The binder covered a surface of the DUF2344 domain-containing protein formed mainly by helices and loops, where hydrophobic side chains lay among charged ones.

Target sequence: MKIRMKFSKQGPLKFIGHLDIMRYFQKVMRRADVDIRYSEGFSPHQIMSFASPLGVGILSNGEYVDIEVNSTKDSKTMIEQINRENAEGFCVLSYRKLDDSVKNAMSQVAAADYTMWFREGYEPEDVPRFMKNLLAFCHSDKIEIVKKTKKGQKAMDLRPCIYEVRLTDDNTGIFMKVSSGSTANVKPEQVVGAYYESIGMEYPAFAFQIQREEVYADEGNDASDESDGGAPGGSHKFVPLEEYGAEIE

Starting minibinder, 89 residues: MKNYSKIDPEQLKKKIIKYLIENGIKPIPSLVALLLESYGIKITVKEYEKMTDEELNEEIRKVMQTEEFQRAWRTIKKVLGLSDEDLKN

Backbone model:
Amino acid sequence: MKIRMKFSKQGPLKFIGHLDIMRYFQKVMRRADVDIRYSEGFSPHQIMSFASPLGVGILSNGEYVDIEVNSTKDSKTMIEQINRENAEGFCVLSYRKLDDSVKNAMSQVAAADYTMWFREGYEPEDVPRFMKNLLAFCHSDKIEIVKKTKKGQKAMDLRPCIYEVRLTDDNTGIFMKVSSGSTANVKPEQVVGAYYESIGMEYPAFAFQIQREEVYADEGNDASDESDGGAPGGSHKFVPLEEYGAEIE
Amino acid sequence: MKNYSKIDPEQLKKKIIKYLIENGIKPIPSLVALLLESYGIKITVKEYEKMTDEELNEEIRKVMQTEEFQRAWRTIKKVLGLSDEDLKN
């Protein structure tokens, strides 16, 4: 039975890197008595796959891990059972059964939501003004960056990769939905970095707190050559990875 | 017991730097400041770069006595599989 879990990383865990997240969840499956399936062969391991890595210093409200289990209780009971063993700062938010036809989470990723705001002590004089100017920049016809490659440098336009941008309710942060995954992976730092370049300033490393809010598949890319879902500039239908699972009753 | 009050600021800094290196990350001032923030030690990059080692150690000692640090340390120990002995050496 395939299970998709949604989880959060918050608080003092912000510096915990992807490898330590993976090792930790392996321990939590055992401590919480999750009947996780192991691989066949000489050196079996837990069947567990993360949708995407989460970097050091990034918070999240919407990470995903797929597991296989031999047996399970209902979704509410499993969430409570797992979270009883979790450290403060990790929280399982959903636990859902996947149909066997559903692709693994990593291969489904097409977009992600991010919120960015200034860390305490890094704020400019007028934060709402800064954010309004950044928002206006994100609506430019073209947002060119230079990407280093093995052959030198290559220009890339980020504008088709920015699917939604808006200010937070208090105008002190910016929300963006950007292309993610293997086809085109845009980091929010690249968007804000392009803005700093456009005003003749250097991007202040680590001045922003970044939070990933949600991870999406793109159902638009399954259908036709005229609709290129999951690729920048196409027609899109973004679906949270959570929606591919069903509650277990 | 009260082993938490015996944590050496130099050992905490060494652990942070070692963790970054083990993850293939250069321990630049801004990233060190970010990791200190996760322990409740709120120092900007500009402040960090202006501090002597003694000034930084004193700030860390002050923060180590706070409930915010103790909660963060309990969480980090659980996730990383560390003990208080890891910061006494």
């Amino acid at each position: 039975m395939k299970i998709r879990m949604k989880f959060s990383k918050q608080g003092p865990l912000k510096f915990i890197g992807h490898l330590d997240i993976m090792r930790y969840f392996q321990k939590v499956m055992r401590r919480a008595d999750v009947d996780i399936r192991y691989s066949e062969g000489f050196s079996p391991h837990q069947i567990m796959s993360f949708a995407s890595p989460l970097g050091v210093g990034i918070l999240s409200n919407g990470e995903y891990v797929d597991i296989e289990v031999n047996s399970t209780k209902d979704s509410k009971t499993m969430i409570e059972q797992i979270n009883r063993e979790n450290a403060e700062g990790f929280c399982v938010l959903s636990y859902r059964k996947l149909d066997d036809s559903v692709k693994n989470a990593m291969s489904q990723v097409a977009a992600a939501d991010y919120t960015m705001w200034f860390r305490e002590g890094y704020e400019p004089e007028d934060v709402p003004r800064f954010m309004k100017n950044l928002l206006a920049f994100c609506h430019s016809d073209k947002i060119e960056i230079v990407k280093k490659t093995k052959k030198g440098q290559k220009a890339m336009d980020l504008r088709p990769c920015i699917y939604e941008v808006r200010l937070t309710d208090d105008n002190t942060g910016i929300f963006m939905k950007v292309s993610s995954g293997s086809t085109a992976n845009v980091k929010p730092e690249q968007v804000v970095g392009a803005y700093y370049e456009s005003i003749g300033m250097e991007y202040p490393a680590f001045a922003f707190q970044i939070q990933r809010e949600e991870v999406y598949a793109d159902e638009g890319n399954d259908a036709s050559d005229e609709s290129d879902g999951g690729a920048p500039g196409g027609s899109h239908k973004f679906v949270p990875l959570e929606e591919y699972g069903a509650e277990i009753e | 017991m009260k082993n938490y009050s015996k944590i050496d600021p130099e050992q905490l800094k060494k652990k942070i730097i070692k963790y970054l290196i083990e993850n293939g990350i250069k321990p630049i001032p801004s990233l060190v400041a970010l990791l200190l923030e996760s322990y409740g030690i709120k120092i900007t990059v500009k402040e960090y770069e202006k501090m002597t080692d003694e000034e930084l150690n004193e700030e860390i000692r002050k923060v180590m006595q706070t409930e915010e640090f103790q909660r963060a340390w309990r969480t980090i120990k659980k996730v990383l599989g560390l003990s208080d002995e890891d910061l006494k050496n």

The binder's first two helices met target Phe15, with helix 2 also reaching Phe206. Helix 3 touched target Tyr122, and helix 5 lay across Pro12, Leu13, Ile16 and their neighbours. All structures and outcomes here reflect a computed picture of the interface rather than an experiment. Each round was compared with the working design, the best variant up to that point.

## Round 1: R71K

Should R71K be made, recognition of the target was predicted to continue essentially unaltered. In helix 5, lysine formed a salt bridge with target Glu88, against which arginine had rested. Both offered a positive charge to this acidic neighbour, and arginine was retained.

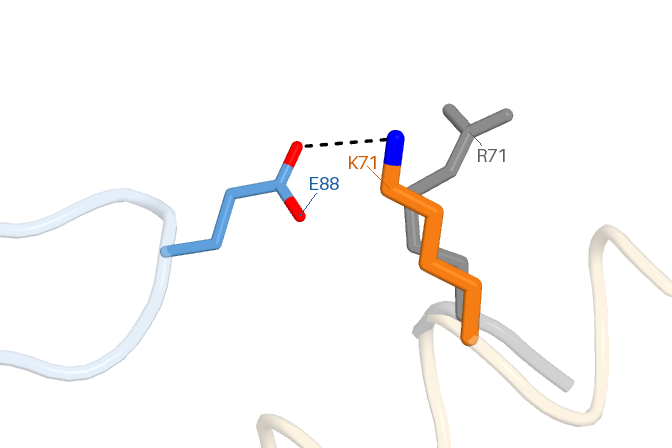
R71K beside target Glu88, with the old side chain gray, the new one orange and target residues blue. Only one of the repeated predictions is pictured each time, with dashes for its possible hydrogen bonds; the discussion ignores those that don't recur across predictions.

## Round 2: V79I

Introducing V79I brought a decline in predicted binding. Binder Val79, in helix 5, sat among target Leu13, Ile16, Tyr24 and Phe90. Isoleucine reached Ala87 but lost Ile16 and Phe90, suggesting that this hydrophobic pocket accommodated an extra methylene poorly.

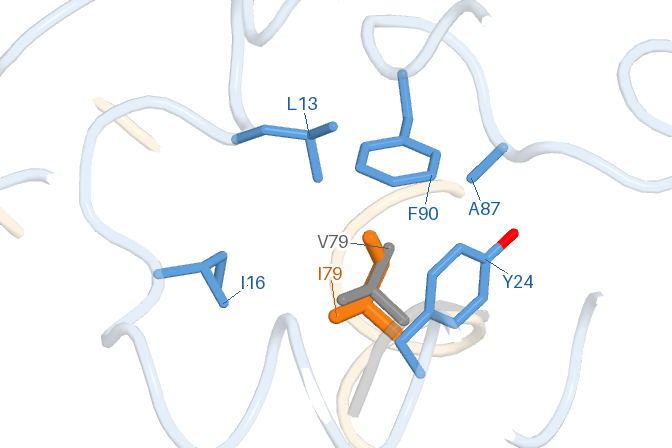
V79I among target Leu13, Ile16, Tyr24, Ala87 and Phe90.

## Round 3: L80Y

For the L80Y variant, modelled affinity held steady. Tyrosine preserved the helix 5 contacts with target Ile16 and Asp20 and added a hydrogen bond to Asp20. However, the binder shifted, and its Tyr19 lost hydrogen bonds to target Gly17 and Asp20. Gains and losses may have cancelled, and leucine stayed.

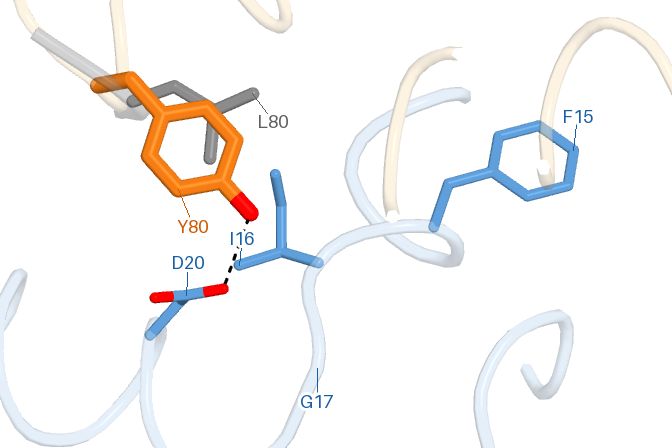
L80Y with target Phe15, Ile16, Gly17 and Asp20.

## Round 4: T75H

The computed verdict on T75H was greatly worsened binding. Threonine in helix 5 had touched target Pro12, Leu13 and Glu88, whereas the variant could not be placed reliably on the target. The rigid ring may have been a poor fit.

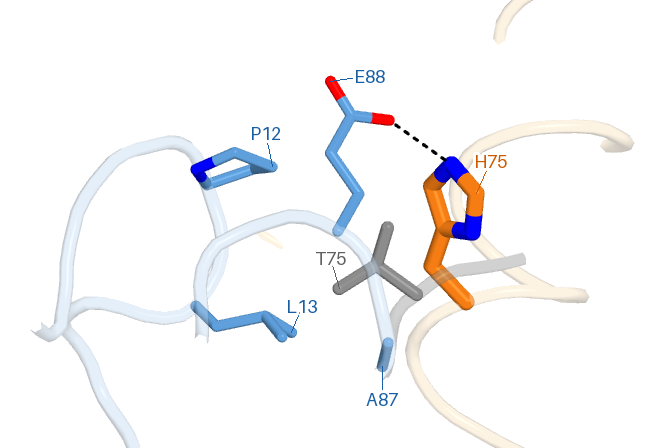
T75H near target Pro12, Leu13, Ala87 and Glu88.

## Round 5: K78V

With K78V, recognition was expected to remain much the same. Valine kept helix 5 against target Ala87 but gave up lysine's hydrogen bond to the Glu85 backbone, which therefore seemed dispensable. The substitution was not adopted.

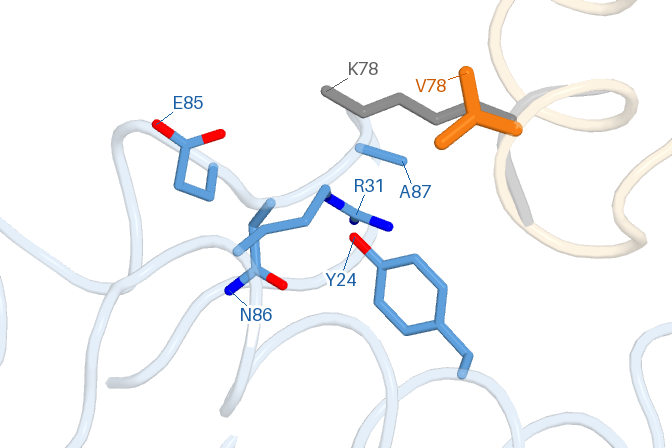
K78V near target Glu85, Asn86 and Ala87.

## Round 6: A72F

Introducing A72F lowered predicted binding. Both side chains met target Pro12 from helix 5, so the contacts alone did not explain the decline, although a phenyl ring may have been too bulky for so close an approach.

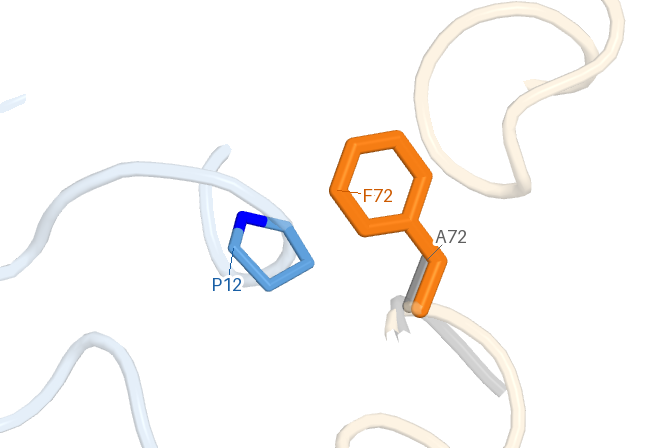
A72F against target Pro12.

## Round 7: V79W

For the V79W variant, computed affinity fell sharply, and no dependable bound arrangement emerged. The pocket formed by target Leu13, Ile16, Tyr24 and Phe90 probably lacked room for an indole, consistent with the milder penalty for isoleucine.

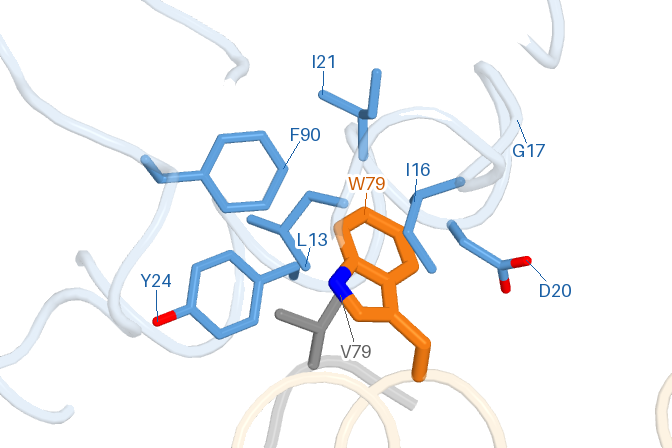
V79W, laid onto the earlier design's pose, among target Leu13, Ile16, Tyr24 and Phe90.

## Round 8: T75R

The verdict on T75R was weaker predicted binding. Arginine retained threonine's neighbours and formed a salt bridge with target Glu88, but binder Glu37 lost its bridge to target Arg119, and binder Val45 its hydrogen bond to target Tyr122. Accommodating the long side chain may have disturbed these other sites.

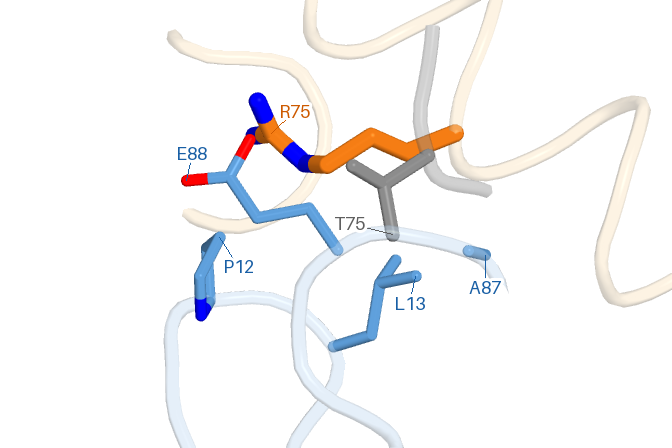
T75R with target Pro12, Leu13, Ala87 and Glu88.

## Round 9: T75I

Should T75I be made, recognition was predicted to improve. Isoleucine touched target Pro12, Leu13 and Glu88, as threonine had, while binder Ile76 gained contact with Pro12. Branched like threonine but wholly nonpolar, it probably suited this largely hydrophobic patch better than histidine or arginine. This variant replaced the starting sequence as the working design.

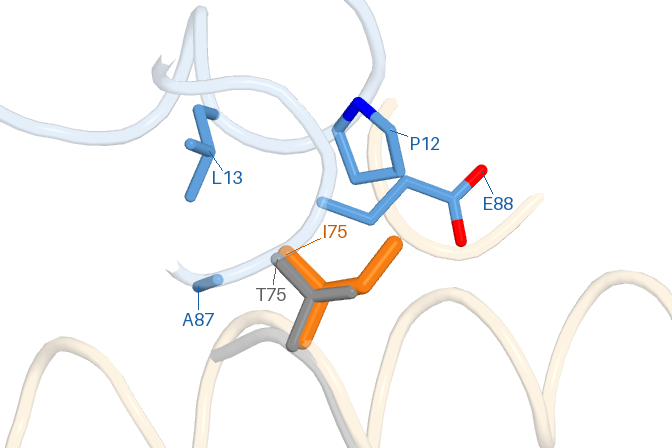
T75I beside target Pro12, Leu13, Ala87 and Glu88.

## Round 10: S30V and K42N

Introducing S30V with K42N produced no appreciable shift in predicted binding. The binder took a different pose, in which position 30 of helix 2 met target Phe15 instead of Phe206, and loop position 42 lost its salt bridge to target Glu120. The two effects could not be separated, and neither substitution was kept.

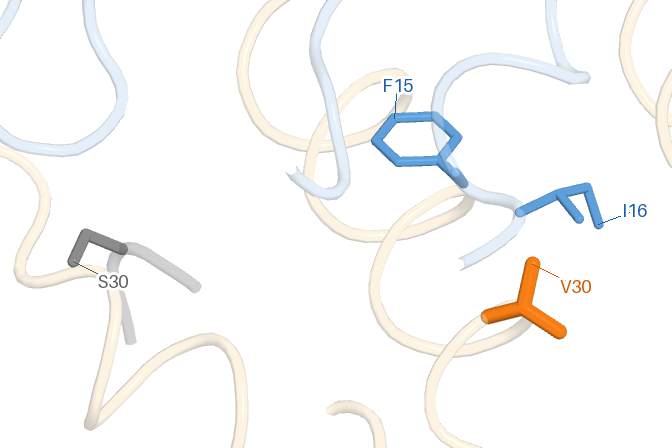
S30V near target Phe15 and Ile16, with the old binder laid onto the new pose.

## Round 11: R71P

For the R71P variant, modelled affinity declined steeply. In the working design, Arg71 formed a salt bridge with target Glu88, while proline found no lasting partner. Since lysine had been tolerated, the lost charge, proline's tendency to distort a helix, or both could have been responsible.

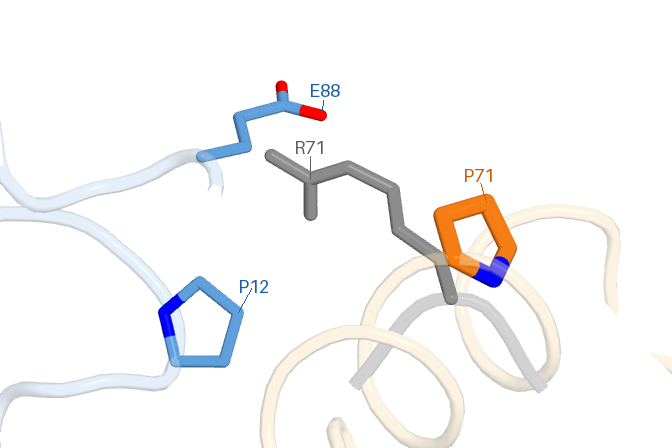
R71P near target Pro12 and Glu88.

## Round 12: V79I

The computed verdict on V79I, now alongside binder Ile75, was much weaker binding. Isoleucine kept all of valine's neighbours and added target Ala87, but binder Ile28, Leu34 and Ser38 parted from target Phe206, Arg119 and Pro12, respectively. Fitting the larger residue apparently came at the expense of packing elsewhere.

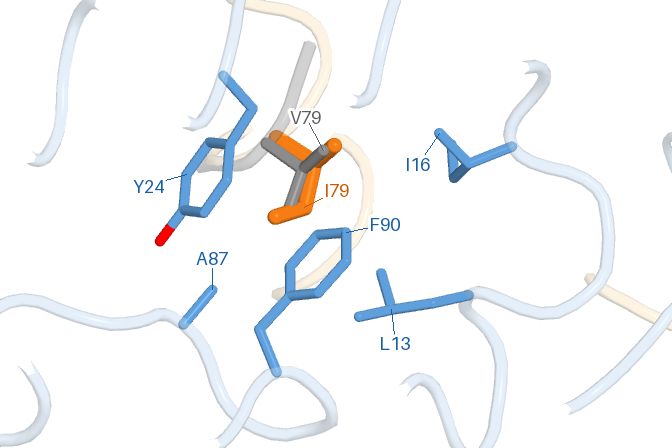
V79I with target Leu13, Ile16, Tyr24, Ala87 and Phe90.

## Round 13: A72V

With A72V, recognition was expected to deteriorate. Valine still met target Pro12, but binder Ser38 no longer did, and binder Glu37 lost its bridge to target Arg119. Together with the phenylalanine result, this suggested that position 72 needed a small side chain.

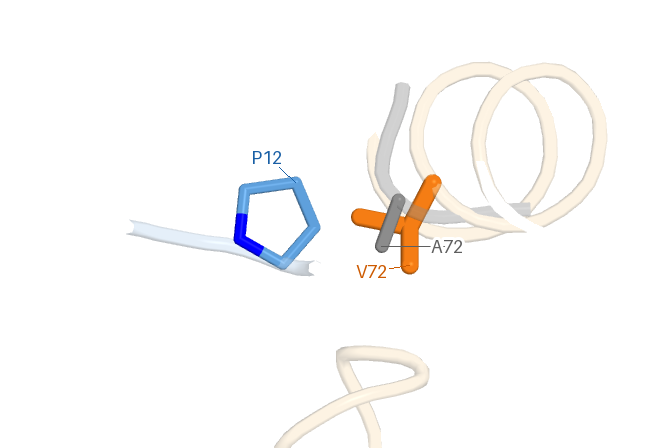
A72V against target Pro12.

## Round 14: L80I

Introducing L80I led to a decline in modelled binding. Isoleucine stayed beside target Asp20 but lost Ile16, which both leucine and tyrosine had reached. Branching nearer the backbone may have left it unable to cover that hydrophobic partner.

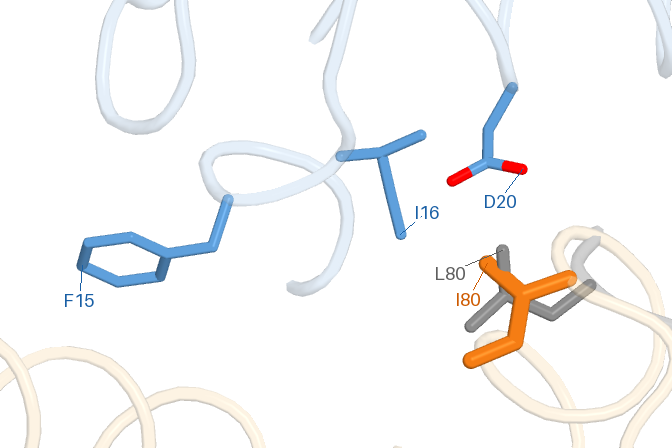
L80I near target Phe15, Ile16 and Asp20.

## Round 15: V45A

For the V45A variant, predicted affinity improved. Valine in helix 3 had leaned on target Tyr122, whereas alanine engaged it through a backbone hydrogen bond, and binder Thr44 also settled against it. The smaller side chain plausibly let the main chain approach more closely. V45A joined T75I in the working design.

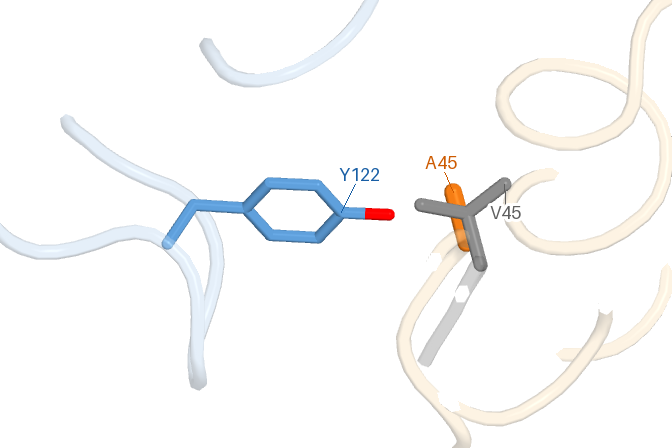
V45A beside target Tyr122.

## Round 16: K15F and Y39L

The verdict on K15F with Y39L was improved predicted binding. Binder Lys15 in helix 1 had lacked a stable partner, but its replacement lay against the target's own Phe15, a ring that position 39 in helix 2 continued to touch as leucine. A more hydrophobic enclosure of that ring was a plausible cause, although neither substitution was tested alone. Both were carried forward.

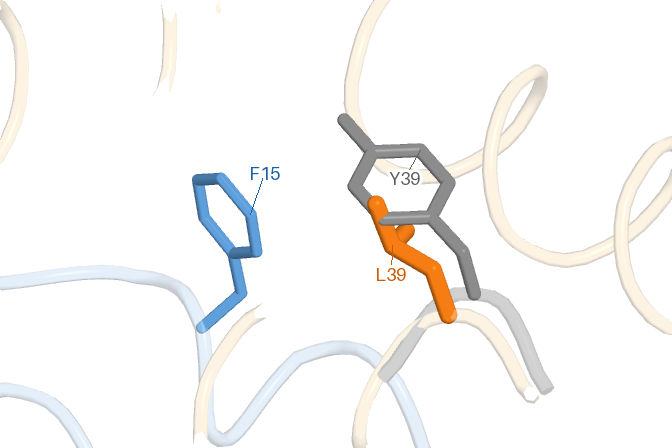
Y39L against target Phe15.

## Round 17: L34K

Should L34K be made, recognition was predicted to deteriorate. Lysine in helix 2 retained leucine's contacts with target Gly57 and Arg119 but lost Phe206. Trading nonpolar packing for a positive charge near an arginine was probably unfavourable.

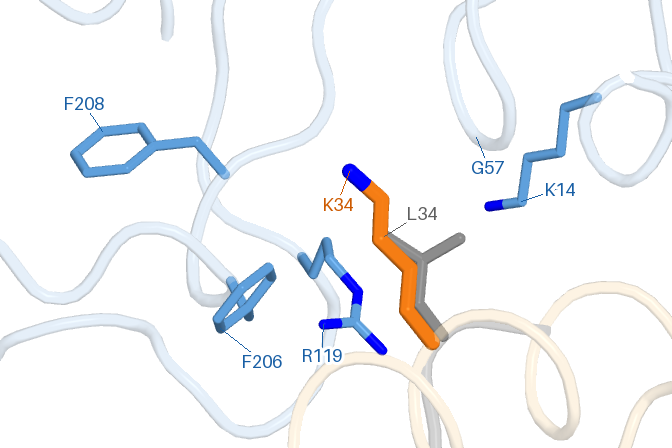
L34K among target Lys14, Gly57, Arg119, Phe206 and Phe208.

## Round 18: L35Y

Introducing L35Y reduced computed binding. Leucine in helix 2 had spanned target Phe15 and Val56, while tyrosine kept only the former. Binder Phe15, Ile16 and Tyr19 all lost touch with that target ring, as though the bulkier residue had crowded them out.

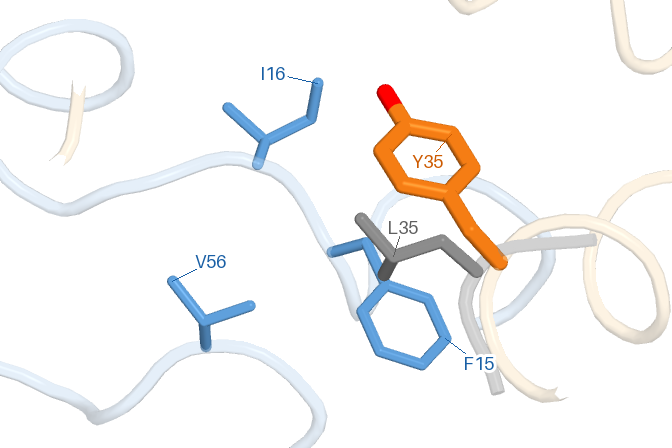
L35Y with target Phe15, Ile16 and Val56.

## The resulting design and its interface

The best design was that of round 16, combining K15F, Y39L, V45A and T75I. Its interface was confidently modelled, and its predicted binding ranked far above that of the start.

Final sequence: MKNYSKIDPEQLKKFIIKYLIENGIKPIPSLVALLLESLGIKITAKEYEKMTDEELNEEIRKVMQTEEFQRAWRIIKKVLGLSDEDLKN

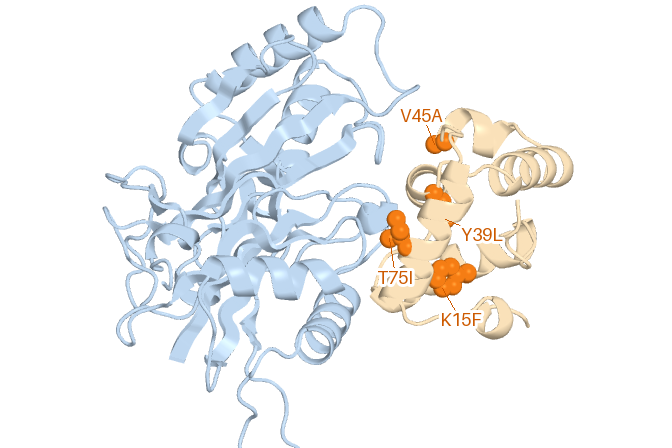
The whole final complex, with the target pale blue, the binder pale orange and side chains that differ from the start as orange spheres.

Overall, the predictions favoured closely fitted nonpolar side chains. Along binder helix 5, facing target Pro12, Leu13 and Ile16, they preferred alanine at 72, isoleucine at 75 and valine at 79, with leucine or tyrosine at 80. Around target Phe15, they favoured binder Leu35 and the pairing of phenylalanine at 15 with leucine at 39. Binder Leu34 suited target Phe206, and a small residue at 45 suited the backbone approach to target Tyr122.

Polar contacts accompanied this packing in the final model. Binder Tyr19 hydrogen-bonded to target Gly17 and Asp20, and binder Glu37 paired with target Lys14 and Arg119, although neither position was varied. Either arginine or lysine served at binder position 71, opposite target Glu88.

The predictions disfavoured added bulk at binder positions 35, 72 and 79, histidine or arginine at 75, isoleucine at 80, lysine at 34 and proline at 71. They also gave little reward to a new local contact when established contacts were lost elsewhere.